# Side-chain swaps in a minibinder against an acyl carrier protein

The site on this acyl carrier protein from Actinomycetes posed a mixed chemical problem: leucine, methionine and valine side chains lay among aspartates and glutamates. A binder had to cover a nonpolar surface while accommodating negative charges that are costly to remove from water.

Target sequence: MAQTDQEILEGLAEIVNEETGVEAADVQPEKSFTDDLDIDSLSMMTIVVNAEEKFGVRIPDDEVKNLTTVGDAVKYIQNAQG

Starting 72-residue minibinder: SMSEREEQSFELALRLVNHARGYYFERYEASGGDPRLEAAARSADEIARRLLMGEITPAEAMRMVKETKAAA

Co-folded model of the target and the binder:
Amino acid sequence: MAQTDQEILEGLAEIVNEETGVEAADVQPEKSFTDDLDIDSLSMMTIVVNAEEKFGVRIPDDEVKNLTTVGDAVKYIQNAQG
Amino acid sequence: SMSEREEQSFELALRLVNHARGYYFERYEASGGDPRLEAAARSADEIARRLLMGEITPAEAMRMVKETKAAA
């Protein structure tokens, strides 16, 4: 059963907080991972790998470059779940 | 089966470690040869080797990648 955008956002915010220390409340759909949250590429890949495991999806490396904002990632994950 | 779950964990860890290898190599080159970045790249290479040889678990490899980043 696919999760809602809000459920995915909450899970993703938890991952971002655990990996970077960024407050979960600051992880909002309009935020850019690099420009707003100051997440480097290694932290980003760590977030991606943990998200794949948590949400049961695949996020190929060539798709990661397209996930500019948190909202982009939420949308991708929701669509990948089905 | 249990082997499929183990294979997925191995694949995720190897993917992360390989990304770390490239990450540190690119920064090493951009810095003009910073020895701390060289050491981090060598550490990531070693983690990859130990993972492939079965010397460490996927969970251990991922923890070591995080520790390498904190030290660099």

Every structure and binding effect described here was predicted by computation, and none was measured. Each design was built on the best design so far and compared with it, and all swaps were in the binder.

## Leu12Phe/Leu16His

Together, these helix 1 swaps were predicted to be severely damaging. Leu12 had rested against the target's Glu52, and Leu16 against its Met45 and Thr46. The variant could not be placed reliably on the target. Added bulk or buried polarity may have been responsible, but neither swap could be blamed alone.

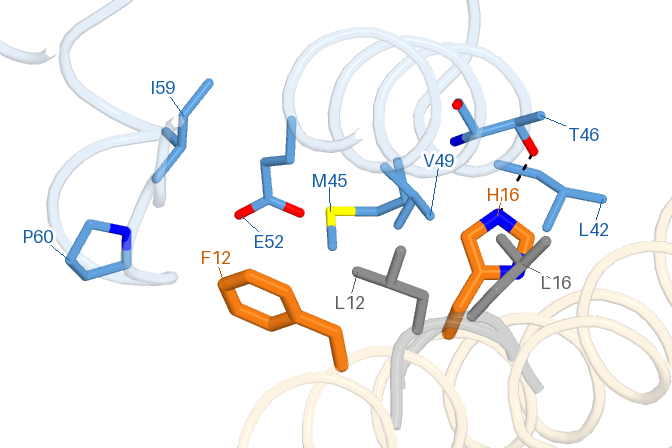
Leu12Phe/Leu16His near target Met45, Thr46, Val49 and Glu52, with old side chains gray, new ones orange and target residues blue. In every panel, a dashed line is a polar contact in that particular model; the text goes by what most predictions agree on, which may be fewer bonds.

## His19Leu

His19Leu, in helix 1, was expected to hurt greatly. Histidine had hydrogen-bonded to the backbone of target Ser41 while fitting against Ser41, Leu42 and Met45. No trustworthy binding arrangement emerged with leucine, whose side chain cannot form hydrogen bonds, suggesting that nonpolar contact alone was insufficient here.

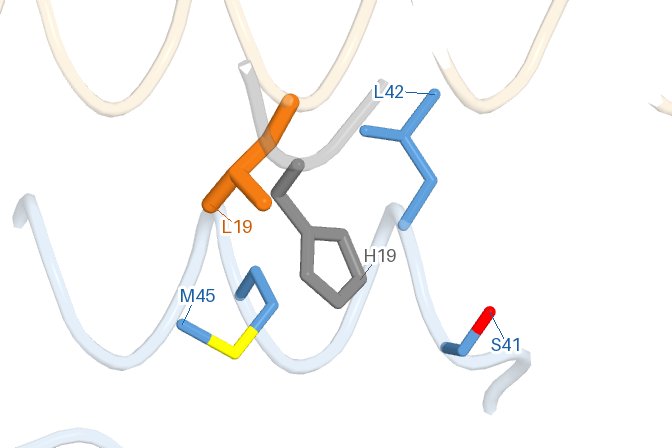
His19Leu beside target Ser41, Leu42 and Met45.

## Met62Lys

In helix 3, Met62Lys was predicted to be highly advantageous and was carried forward. Methionine had touched target Val49, whereas lysine formed a hydrogen bond to target Asn50 and a salt bridge with Glu53. Its long, positively charged side chain apparently suited this polar edge. Elsewhere, binder Leu12 gained contact with target Glu53, and binder Lys66 bonded to the backbone of target Glu18.

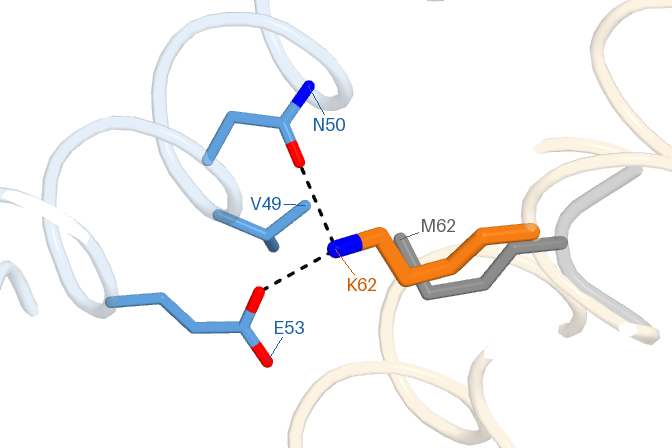
Met62Lys with target Val49, Asn50 and Glu53.

## Leu16Ile

The helix 1 swap Leu16Ile was expected to hurt badly. Leucine had covered the target's Met45, Thr46 and Val49, but isoleucine missed Met45. Binder Leu12, Ala20 and Tyr23 also lost packing contacts, although Arg15 and Lys69 picked up new interactions. Isoleucine branches closer to the backbone, which may have changed how the helix sat.

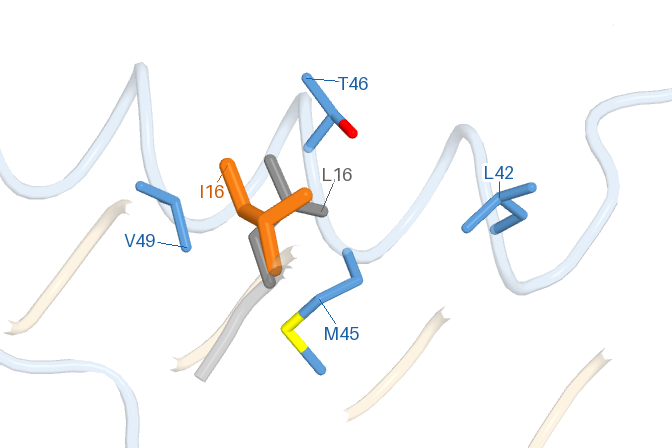
Leu16Ile facing target Leu42, Met45, Thr46 and Val49.

## Lys66His/Lys69His

This helix 3 pair was expected to help, and both swaps joined the best design so far. Position 66 exchanged its bond to the backbone of target Glu18 for hydrogen bonding and packing with Glu19. Position 69 traded a salt bridge with target Asp40 for hydrogen bonds to Asp40 and Ser43, lying against Asp40 as well as Leu42. Compact polar rings may have fitted this edge better than flexible lysines.

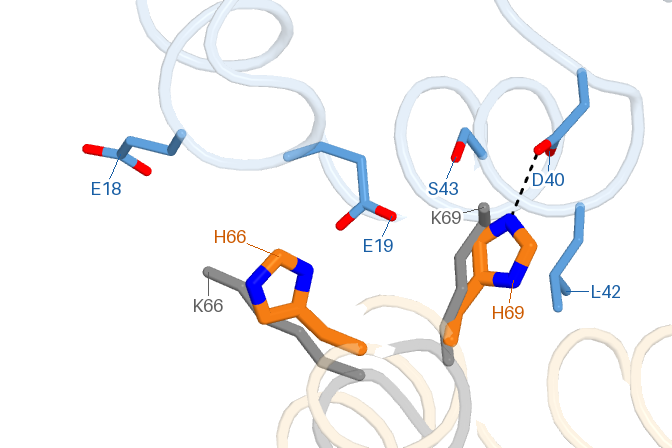
Lys66His/Lys69His among target Glu18, Glu19, Asp40, Leu42 and Ser43.

## Arg15Ile

Arg15Ile was predicted to be very damaging. From helix 1, arginine had formed salt bridges with target Glu52 and Asp61 and a hydrogen bond to the backbone of Ile59. Isoleucine, short and uncharged, made no lasting contact. Binder Leu12 and Leu16 also left target Val49, and His19 lost its backbone bond, suggesting that arginine had steadied its neighbours.

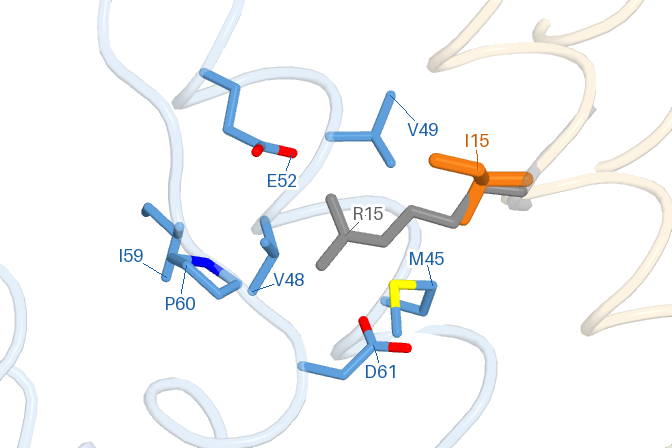
Arg15Ile opposite target Glu52, Ile59 and Asp61.

## Tyr23Thr

Shortening this helix 1 side chain with Tyr23Thr was expected to hurt severely. Tyrosine had leaned on target Leu42, which threonine was perhaps too small to reach. Without a dependable model of the complex, that explanation remained tentative.

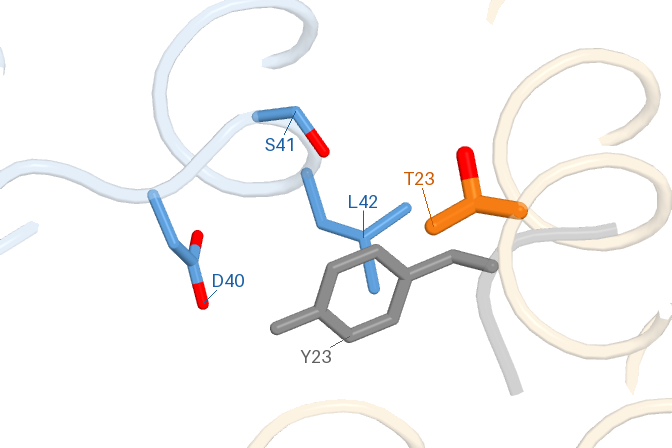
Tyr23Thr near target Asp40, Ser41 and Leu42.

## Ser9Glu/Leu16Met

The prediction for these helix 1 swaps was strongly damaging. Ser9 had hydrogen-bonded to target Glu53, and Leu16 had sat against target Met45, Thr46 and Val49. The new design's placement was too uncertain to assign contacts. Glutamate may have repelled Glu53, or methionine may have fitted poorly, but their effects were not separated.

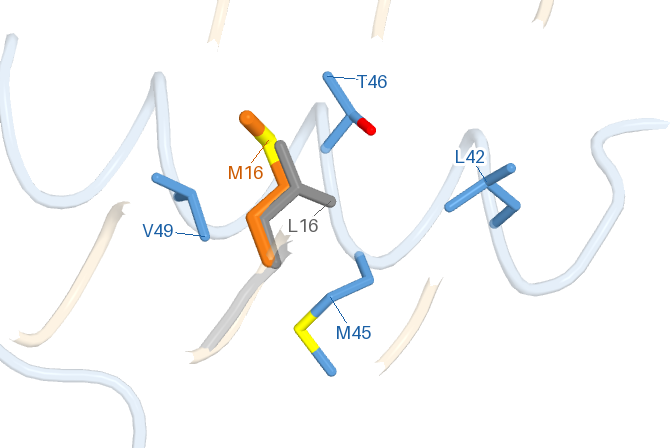
Leu16Met beside target Met45, Thr46 and Val49.

## Lys62Asn

Lys62Asn, on helix 3, was expected to hurt a great deal. Lysine's hydrogen bond to target Asn50 and salt bridge with Glu53 gave way to glancing contact with those residues and Val49. Binder Ser9 lost its bond to Glu53, while Leu12 and Leu16 parted from Val49. Taken with the earlier methionine, this suggested a need for positive charge on a long side chain.

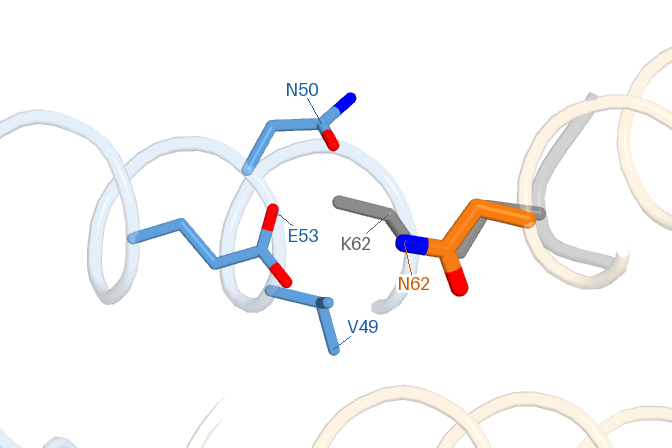
Lys62Asn with target Val49, Asn50 and Glu53.

## Arg15Lys

The charge-preserving swap Arg15Lys was predicted to be damaging, though less so than isoleucine at this position. Lysine retained the links to target Glu52, Asp61 and the Ile59 backbone, and added contact with Met45. However, binder Leu16 lost target Val49. Arginine's longer reach and broad charged group may have allowed better packing next door.

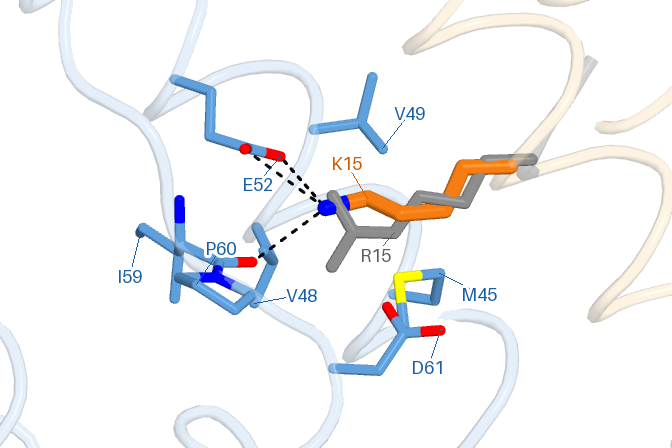
Arg15Lys among target Met45, Glu52, Ile59 and Asp61.

## Tyr24Phe

Removing a hydroxyl from helix 1 with Tyr24Phe was predicted to be advantageous, and the swap was kept. Either ring lay against target Leu42, but with phenylalanine, binder Val65 also reached that leucine. The less polar ring may have let the binder close more snugly around it.

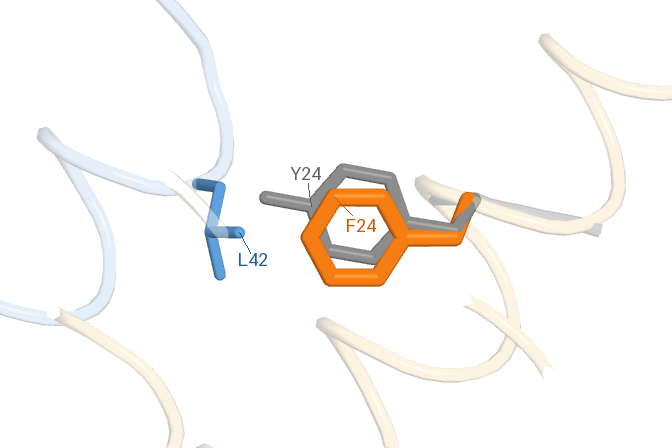
Tyr24Phe next to target Leu42.

## Ser9Asp/His69Ser

Combining Ser9Asp in helix 1 with His69Ser in helix 3 was expected to hurt substantially. Aspartate replaced a hydrogen bond to target Glu53 with a nearby like charge. Serine at 69 lost the bond to target Asp40 and only grazed Leu42, and binder Leu16 slipped off target Val49. Repulsion and lost coverage could each have contributed.

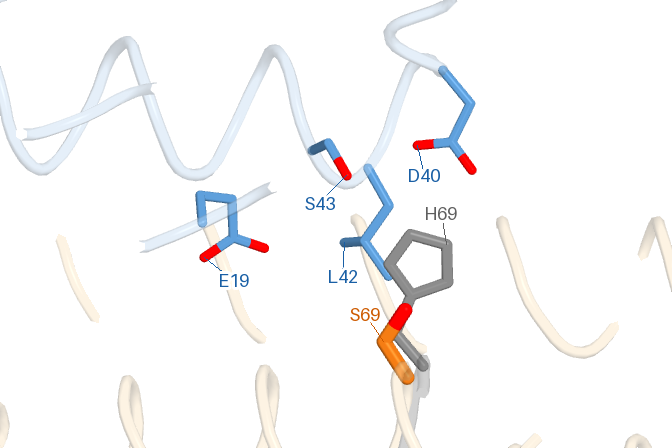
His69Ser near target Glu19, Asp40, Leu42 and Ser43.

## His69Arg

His69Arg was predicted to be highly damaging. In place of histidine's hydrogen bond to target Asp40, arginine made salt bridges with Glu19 and Asp40, bonded to Ser43 and still touched Leu42. Binder Gln8, Glu11 and Arg15 gained contacts too. Yet binder Ala20 and Val65 lost target Leu42, and His66 lost its bond to target Glu19. The disturbed fit apparently outweighed the added charge pairing.

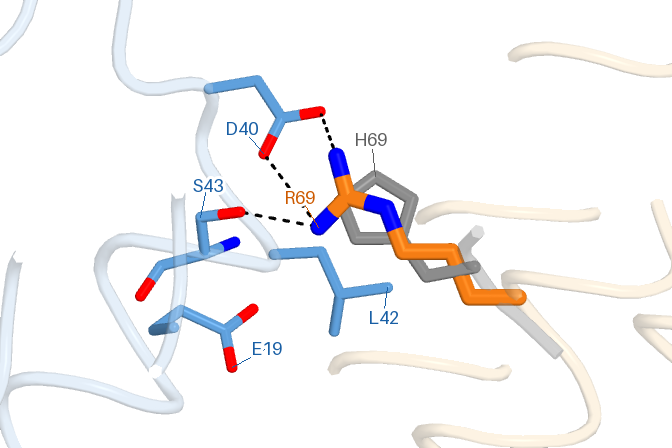
His69Arg with target Glu19, Asp40, Leu42 and Ser43.

## Ser3Arg/His69Lys

These swaps were expected to hurt in combination. Binder position 3, in a loop, had no persistent contact with the target before or after. Lysine at 69 replaced histidine's hydrogen bond to target Asp40 with a salt bridge, bonded to Ser43 and stayed against Leu42. The contacts did not explain the decline.

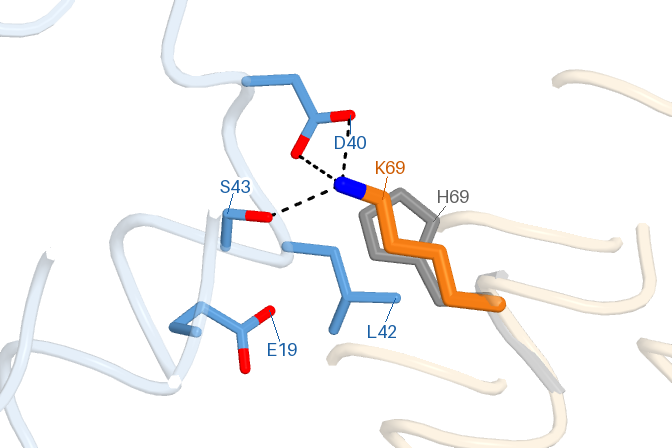
His69Lys beside target Glu19, Asp40, Leu42 and Ser43.

## Arg15Lys/Phe24Ile

This helix 1 pair was predicted to be severely damaging. Lysine kept the salt bridges with target Glu52 and Asp61 but lost the Ile59 backbone bond, while isoleucine gave up the ring's contact with target Leu42. Packing also shifted elsewhere, with binder Leu16 leaving target Val49. Since Arg15Lys alone had been milder in an earlier background, losing the ring probably added to the harm.

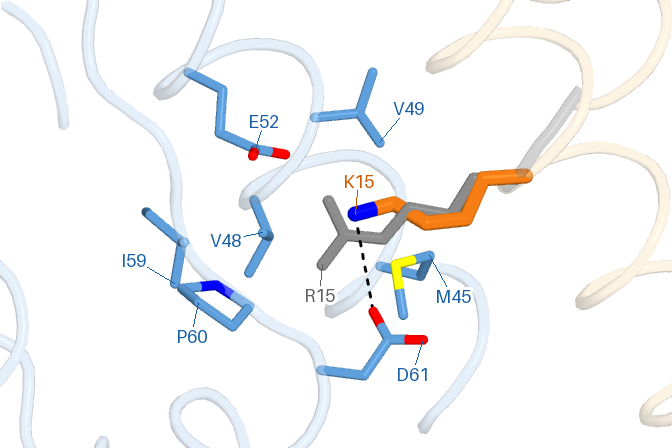
Arg15Lys facing target Glu52, Ile59 and Asp61.

## Leu16Tyr

Leu16Tyr was expected to hurt greatly. Leucine had fitted against target Met45, Thr46 and Val49, and no reliable complex was obtained with tyrosine. Its large, polar-tipped ring may have been too bulky for that space.

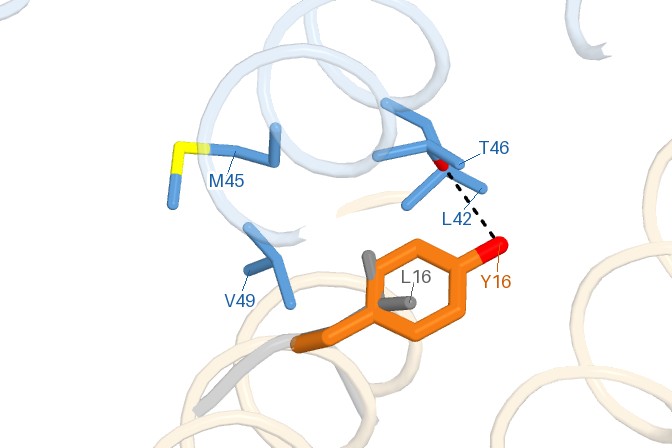
Leu16Tyr opposite target Leu42, Met45, Thr46 and Val49.

## Met62Lys/Lys66His/Lys69His/Tyr24Phe

The best design overall carried these swaps, which together were predicted to be highly advantageous relative to the start. Its interface was modelled with confidence.

Final sequence: SMSEREEQSFELALRLVNHARGYFFERYEASGGDPRLEAAARSADEIARRLLMGEITPAEAKRMVHETHAAA

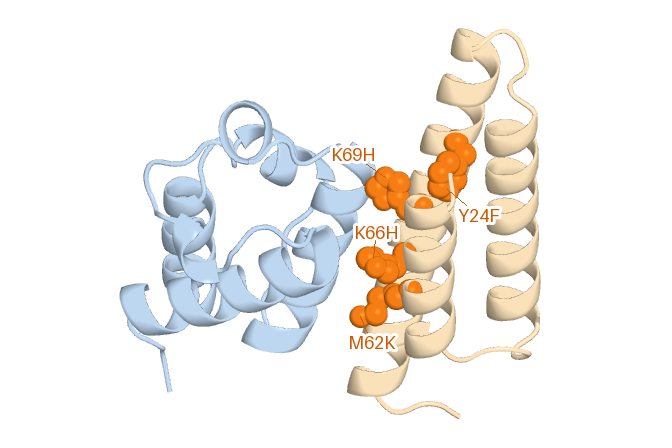
The whole final complex, with the target pale blue, the binder pale orange and side chains that differ from the start as orange spheres.

## What this target wanted from a binder

At the nonpolar centre, the predictions favored closely matched shapes. Binder Leu16 covered target Met45, Thr46 and Val49, with Leu12 alongside. Target Leu42 was enclosed by the binder's Ala20, Val65 and aromatic rings at 23 and 24, with phenylalanine preferred at 24. Binder His19 combined packing with hydrogen bonding to target Ser41.

Around the acidic rim, the preferred chemistry varied. Long positive side chains suited binder positions 15 and 62: arginine for target Glu52 and Asp61, and lysine for target Asn50 and Glu53. Histidines at 66 and 69 were favored as a pair beside target Glu19 and Asp40, and binder Ser9 supplied a neutral partner for target Glu53.

The predictions argued against reshaping Leu16, making position 19 nonpolar, shrinking the aromatic side chains or removing the charge at 15 or 62. Acids at position 9 also looked unfavorable, though they were tried only alongside other swaps. Even on this acidic surface, extra salt bridges from arginine at 69 were disfavored when they came with lost packing around the target's Leu42.